# Mutating a nanobody against a bacterial nucleotide pyrophosphohydrolase

The target was a nucleotide pyrophosphohydrolase from an Acidobacteriota bacterium, possibly just one domain of it.

Target sequence: MSLLPLTPPQSSDSNTNWRDLYRAALLELDPSKLAQRVAEAESAVTAKANELFRNGDGNSEESEDLSDALYALQALRSVLKHASTTVDKPNDMEVA

The site was mostly helical and hydrophobic. One stretch ran from Tyr22 to Leu34, including a short loop at Glu28 and Leu29, and the other from Tyr71 to Ala83.

Starting nanobody: EVQLVESGGGLVQAGGSLRLSCVASGITVENSILAWYRQPPGNERDWVATIVGGPTFYADSVKGRFTVSRDNAKNTLYLQMNSLEPEDTATYYCWDQLNGIWGQGTLVTVSS

Predicted structure:
Amino acid sequence: MSLLPLTPPQSSDSNTNWRDLYRAALLELDPSKLAQRVAEAESAVTAKANELFRNGDGNSEESEDLSDALYALQALRSVLKHASTTVDKPNDMEVA
Amino acid sequence: EVQLVESGGGLVQAGGSLRLSCVASGITVENSILAWYRQPPGNERDWVATIVGGPTFYADSVKGRFTVSRDNAKNTLYLQMNSLEPEDTATYYCWDQLNGIWGQGTLVTVSS
């Protein structure tokens, strides 16, 4: 595949990525993938929120949705961190 | 071990209300990522709602009609279903996203 089909979506609202990643994190059925999905989503949400803030769009509906998503992702990460601490021995240690 | 037991399903008239319960053991619902899914007869399992700590999230088809909540003292997740329609007929499952555990489901039938 010699072609570069994707011009990066350089529009001011390349927002479809963050919503897709957020839903993927919410709906991930494989527990081993959840931490990765949350990290990807949080990165995208944070980046979009910063973009909107810099552009003066901090009061948009999208900005409100991003705030809700960030709250959810931080809650997910907190639960994942607590669960990881409770397990405290990932499979790399053959304990348990 | 993690176990989830749903209850509260039954037959209800369109426009009616029903509350489902999911009693958890082996986890604390306060520190979990819990969701409701439903499987209409002859169809695939569809996402309904998720609760993560404080925030809750809903599929578009149920927004404004369904509310998920929890009771930490009873270690129980609830789904309050209002303004039910025949399309809401399904087996409803509780899901523990951290552990990949499903409950056995509770059948909701909405008749016109």

Numbering is sequential along each chain, not by an antibody scheme. The binder's CDR1 and CDR2 faced the second stretch, framework Trp47 met target Leu27, and CDR3 reached both stretches. All structures and binding changes here were computed, and none was checked by experiment. Each mutant was compared with its parent, the best design up to that point.

## Val52Phe + Gly54Phe

Val52Phe + Gly54Phe reduced predicted binding sharply. In the parent, Val52 rested against target Ala75 and Leu76, while Gly54 made no lasting contact. The mutant could not be placed reliably on the target. Two new rings may have crowded CDR2, though neither was tested alone.

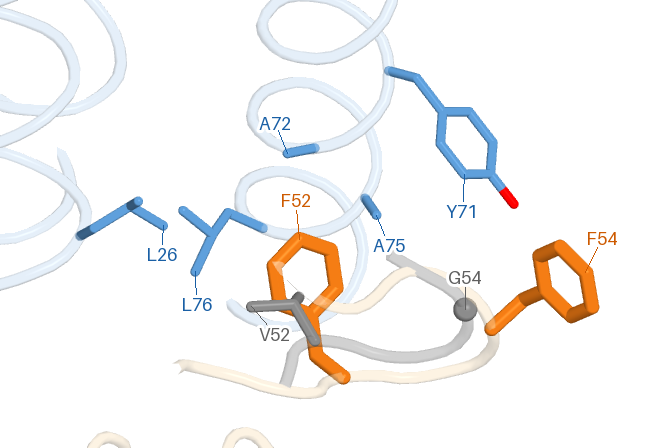
Val52Phe + Gly54Phe near target Tyr71, Ala75 and Leu76, with old side chains gray, new ones orange and target residues blue. In every panel, a dashed line is a polar contact in that particular model; the description keeps to bonds found in a majority of the models.

## Gly53Leu + Gly54Asp

With Gly53Leu + Gly54Asp, predicted binding improved, and this mutant became the parent. Neither glycine had held a steady contact. Leu53 now lay against target Ala75 and Val79, while Asp54 only grazed Tyr71. Covering hydrophobic helix surface with leucine was a plausible source of the gain, but the two effects were not separated.

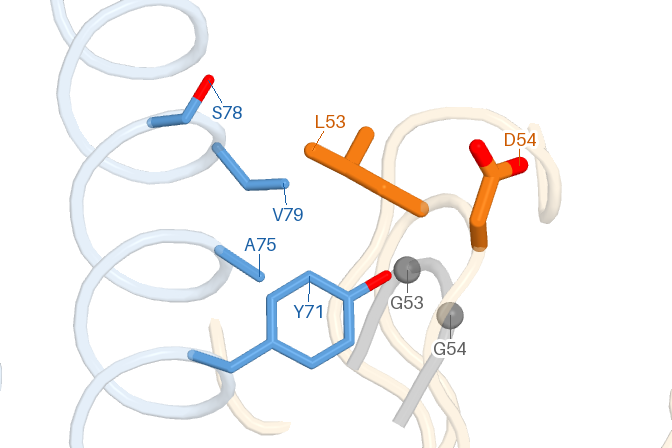
Gly53Leu + Gly54Asp beside target Tyr71, Ala75 and Val79.

## Gly100Met

Gly100Met was expected to hurt badly. Gly100, in CDR3, had just brushed target Leu29 and Pro31, and methionine left no trustworthy model of the complex. This lone mutation suggested either little room for a side chain or a need for glycine's backbone flexibility.

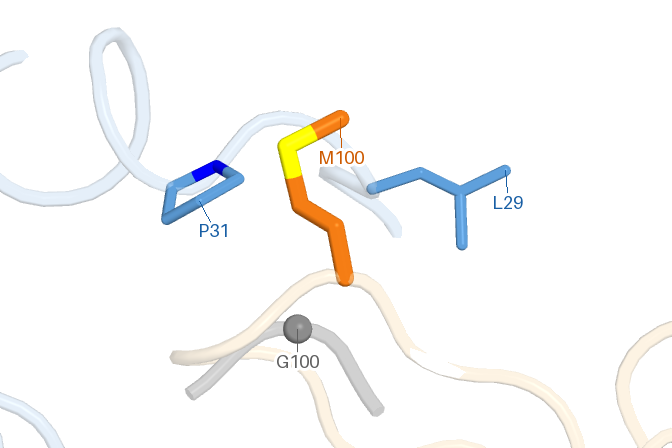
Gly100Met near target Leu29 and Pro31.

## Pro55Asn + Gln97Asn

Predicted binding fell with Pro55Asn + Gln97Asn. Gln97 had hydrogen-bonded to the backbone of target Ala25, Leu26 and Glu28 and leaned on Leu34. Asparagine, one carbon shorter, kept only the Glu28 bond, probably for lack of reach. Asn55 retained proline's contact with target Tyr71 but lost Ala75. Contacts gained elsewhere, from binder Ile33 to Leu80 and Phe57 to Leu26, did not compensate.

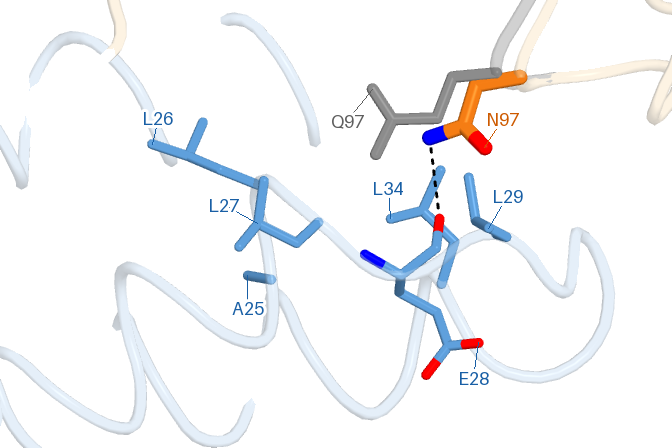
Gln97Asn beside target Ala25, Leu26, Glu28 and Leu34.

## Thr28Asp + Leu98Ile

Thr28Asp + Leu98Ile was expected to help, and both mutations were carried forward. Binder position 28, in CDR1, had no stable contact before or after. In CDR3, Leu98 had met target Val79 and Leu80, whereas Ile98 met Ala83, and binder Ile33 picked up Leu80. The differently branched side chain may have let these nonpolar groups fit better, although a contribution from Asp28 could not be excluded.

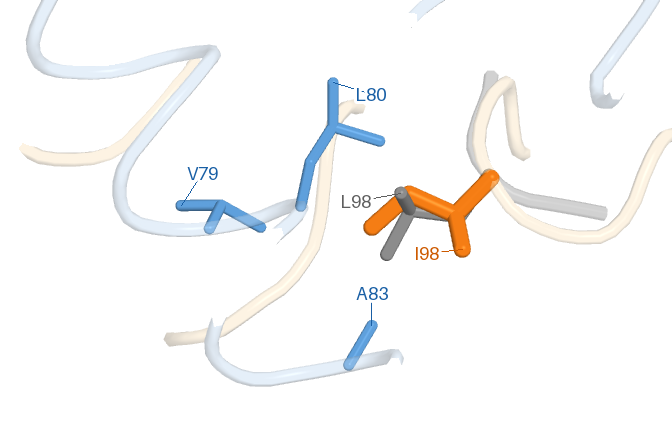
Leu98Ile near target Val79, Leu80 and Ala83.

## Val52Pro + Leu53Phe

Val52Pro + Leu53Phe brought a large drop in predicted binding. The parent's Val52 and Leu53 together covered target Ala75, Leu76 and Val79, but the mutant's position was uncertain. Proline restricts the backbone and phenylalanine adds rigid bulk, so either could have upset this fit.

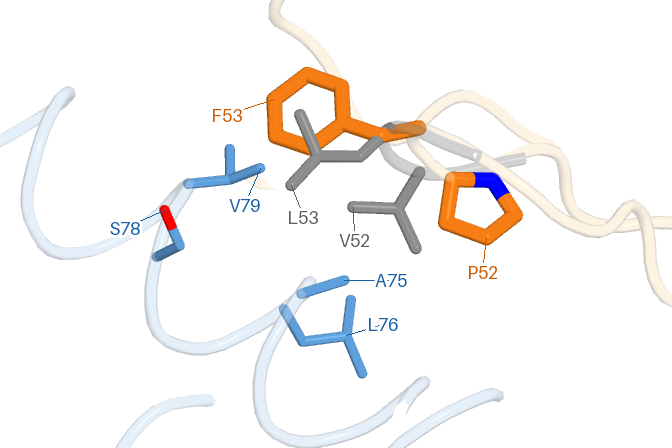
Val52Pro + Leu53Phe near target Ala75, Leu76 and Val79.

## Val52Ala + Gln97Asn

For Val52Ala + Gln97Asn, predicted binding was greatly reduced, and no dependable complex emerged. Alanine offered less surface to target Ala75, Leu76 and Val79, while asparagine shortened the link to the backbone around Leu26. Because Asn97 had allowed a defined complex earlier, weakening both patches at once may have been too much.

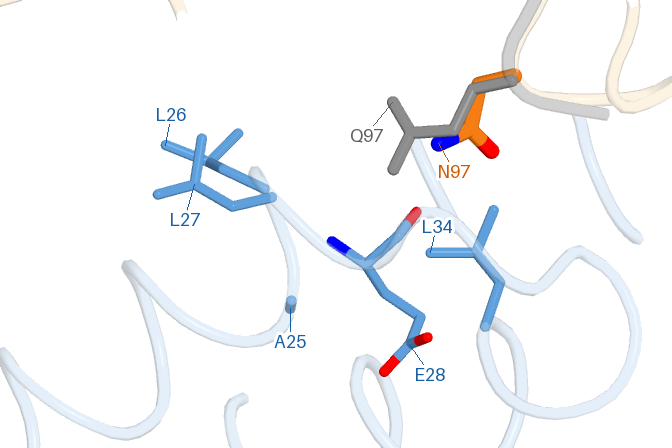
Gln97Asn near target Ala25, Leu26 and Glu28, with the mutant overlaid on the parent's pose.

## Phe57Ile + Gln97Arg

Phe57Ile + Gln97Arg was expected to hurt severely. In the parent, Phe57 in CDR2 spanned target Leu26 and Ala72, and Gln97 bonded to the target backbone. The mutant had no clear binding mode. Arginine is longer and charged, so it may not have fitted where a neutral amide sat beside Leu34, but Ile57 could have been equally responsible.

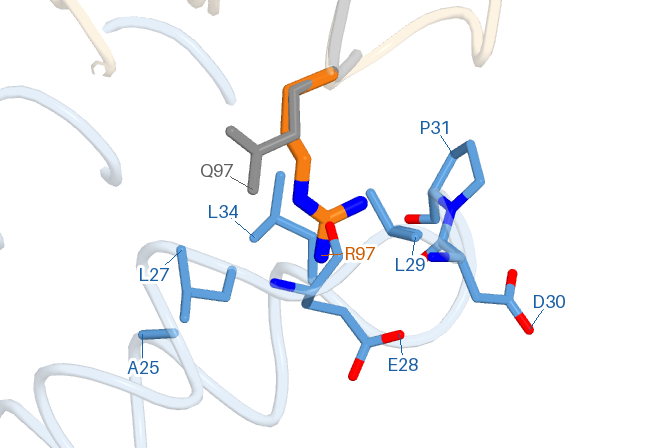
Gln97Arg near target Ala25, Glu28 and Leu34, with the mutant overlaid on the parent's pose.

## Ser32Asn + Gly100Ala

Ser32Asn + Gly100Ala lowered predicted binding substantially. Asn32, in CDR1, skimmed target Val79 just as serine had. Ala100 made firmer contact with Pro31 than glycine, and binder Ile98 gained Val79. These added contacts did not explain the loss, although, as with methionine, giving up glycine may have strained CDR3.

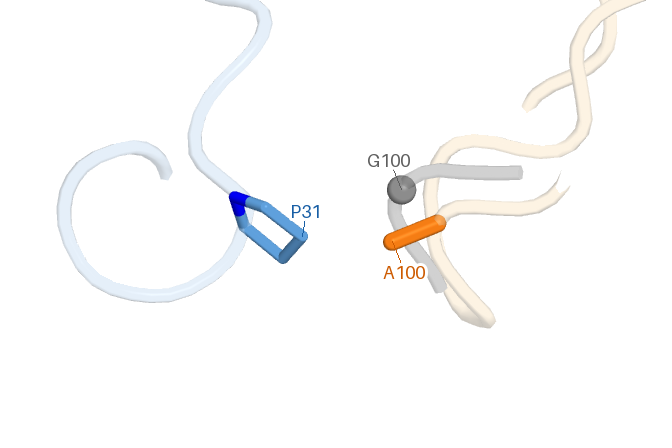
Gly100Ala beside target Pro31.

## Leu53Asn + Phe57Thr

Predicted binding was much reduced by Leu53Asn + Phe57Thr. Asn53 kept only a faint touch on target Ala75 and Val79, which leucine had covered. Thr57 held Leu26 but lost Ala72, which binder Pro55 picked up. Both mutations put polar groups against nonpolar surface, a likely cost since such groups give up water without gaining a bonding partner.

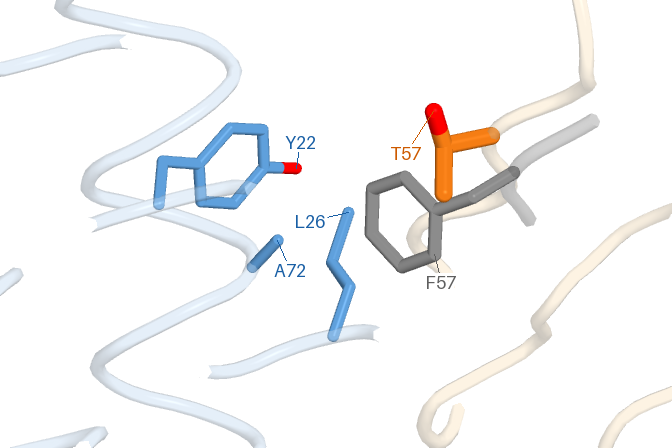
Phe57Thr near target Tyr22, Leu26 and Ala72.

## Asn31Lys + Ile98Lys

Asn31Lys + Ile98Lys was expected to do serious harm to binding. Binder Asn31 had lightly touched target Val79, and Ile98 had rested on Ala83. With the lysines, no convincing placement was found. Bringing positive charges to this hydrophobic end of the helix was probably unfavorable.

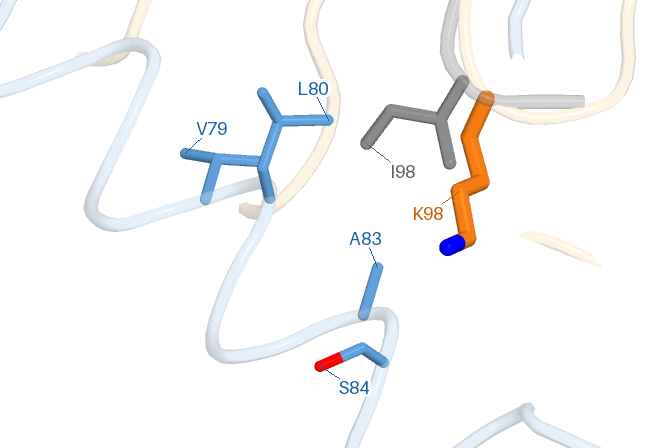
Ile98Lys near target Val79, Leu80 and Ala83, with the mutant overlaid on the parent's pose.

## Ser32Tyr + Ile98Thr

With Ser32Tyr + Ile98Thr, predicted binding dropped steeply. Tyr32, despite its size, touched target Val79 as lightly as serine had. Thr98, smaller and more polar than isoleucine, only brushed Val79 and Ala83. Binder Ile33 also lost Leu80 and Val52 lost Val79, suggesting that the whole hydrophobic cluster had loosened.

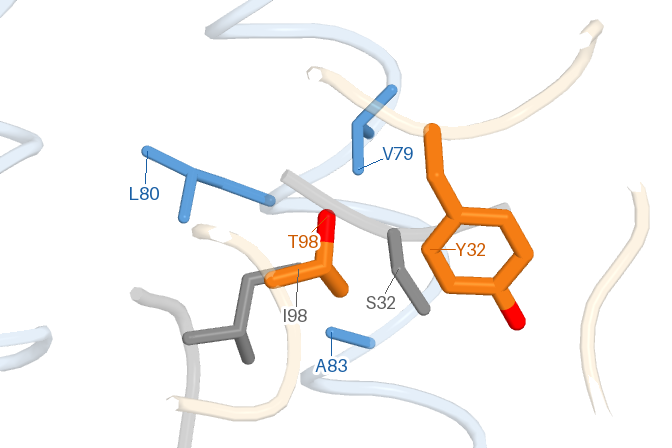
Ser32Tyr + Ile98Thr near target Val79, Leu80 and Ala83.

## Val52Trp + Phe57Ser

Val52Trp + Phe57Ser strongly reduced predicted binding and left the complex poorly defined. Tryptophan was probably too large for valine's place against target Ala75, Leu76 and Val79. Serine, meanwhile, removed the nonpolar surface that had met Leu26 and Ala72.

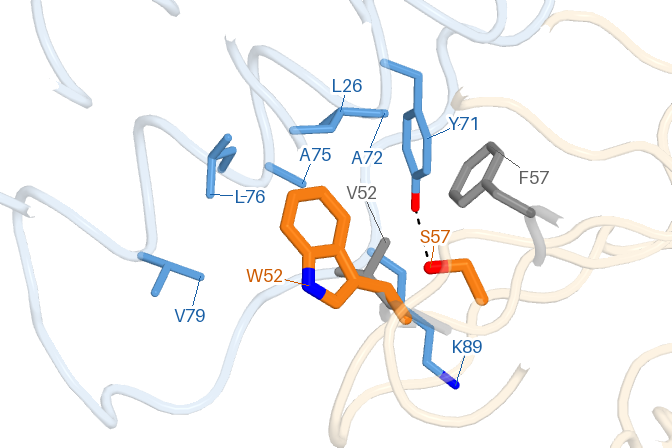
Val52Trp + Phe57Ser near target Leu26, Ala72, Ala75, Leu76 and Val79.

## Val52Ile + Asp54Thr

Val52Ile + Asp54Thr was expected to hurt considerably. Ile52 kept target Ala75 and Leu76 but lost Val79, and Thr54 grazed Tyr71 as aspartate had. Such modest contact changes did not account for so large a loss. An extra carbon may have disturbed a tight fit, or Asp54 may have mattered to the loop's shape.

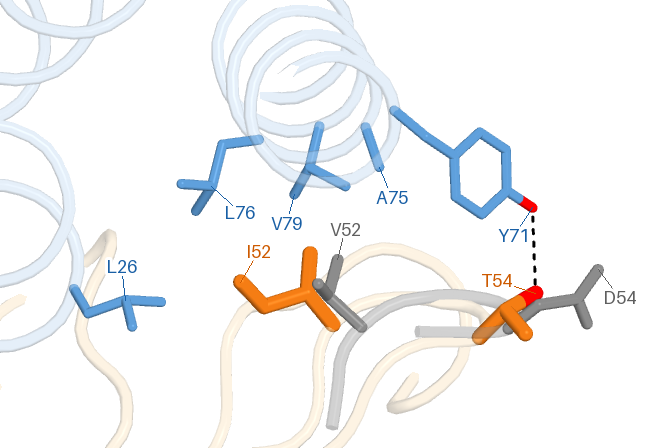
Val52Ile + Asp54Thr beside target Tyr71, Ala75, Leu76 and Val79.

## Ile98Phe + Gly100Val

Predicted binding declined heavily with Ile98Phe + Gly100Val. The parent's Ile98 sat against target Ala83 and its Gly100 just reached Pro31, whereas the mutant could not be positioned with any certainty. Both mutations enlarged CDR3, and the loss of glycine might alone have sufficed, as Gly100Met had suggested.

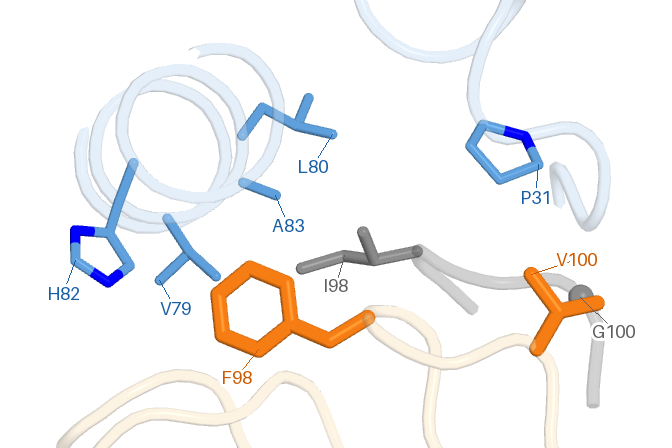
Ile98Phe + Gly100Val near target Pro31, Val79, Leu80 and Ala83.

## Phe57Met

Phe57Met improved predicted binding greatly and was kept. Met57 held target Ala72 and gave up Leu26, while binder Pro55 gained Ala72. A flexible, unbranched hydrophobic chain may have let CDR2 settle more comfortably than the rigid ring did. Thr57 had also been accompanied by the Pro55 contact, so that contact alone did not explain the gain.

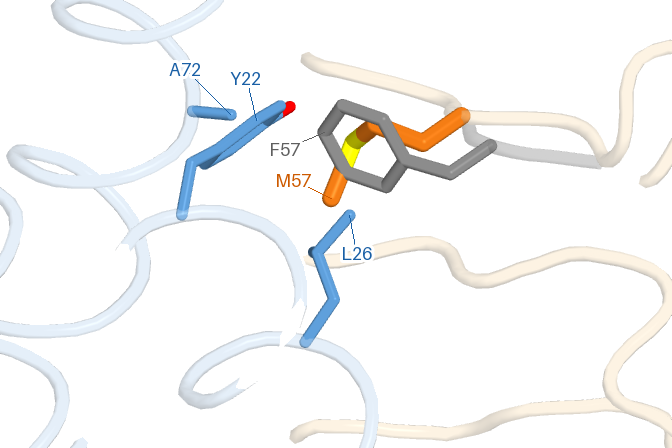
Phe57Met near target Tyr22, Leu26 and Ala72.

## The final design

The best design carried Thr28Asp + Gly53Leu + Gly54Asp + Phe57Met + Leu98Ile. Its predicted binding was far better than that of the starting nanobody, and its interface was modelled with confidence.

Final sequence: EVQLVESGGGLVQAGGSLRLSCVASGIDVENSILAWYRQPPGNERDWVATIVLDPTMYADSVKGRFTVSRDNAKNTLYLQMNSLEPEDTATYYCWDQINGIWGQGTLVTVSS

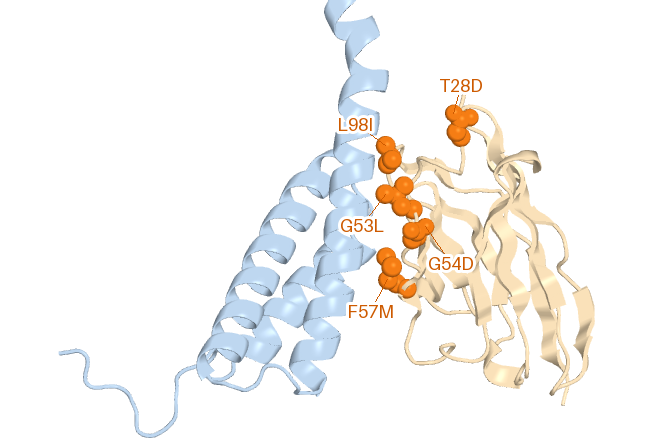
The whole final complex, with the target pale blue, the binder pale orange and side chains that differ from the start as orange spheres.

## What this target wants from a binder

The predictions favored closely fitted nonpolar side chains along the target helix from Tyr71 to Ala83. Binder Pro55 and Met57 covered the end around Ala72, Val52 and Leu53 the middle, and Ile33 and Ile98 the end around Leu80 and Ala83. On the other stretch, binder Trp47 met Leu26 and Leu27, while Tyr37, Trp95 and Trp102 surrounded Leu29. These aromatics and Ile33 were never mutated, so their importance was inferred from contacts alone.

The main polar anchor was binder Gln97, whose neutral amide reached the backbone of target Ala25, Leu26 and Glu28. The predictions also favored keeping glycine at binder position 100 and valine at 52, where every replacement came with a large loss. Aspartates at 28 and 54 were carried along, with no clear role at the interface.

The predictions argued against polar or charged residues at binder positions 53, 57 and 98, rings at 52, 53 and 98, and a shorter or longer side chain at 97. Most of that evidence came from paired mutations, and only the preferences for Met57 over phenylalanine and Gly100 over methionine were isolated.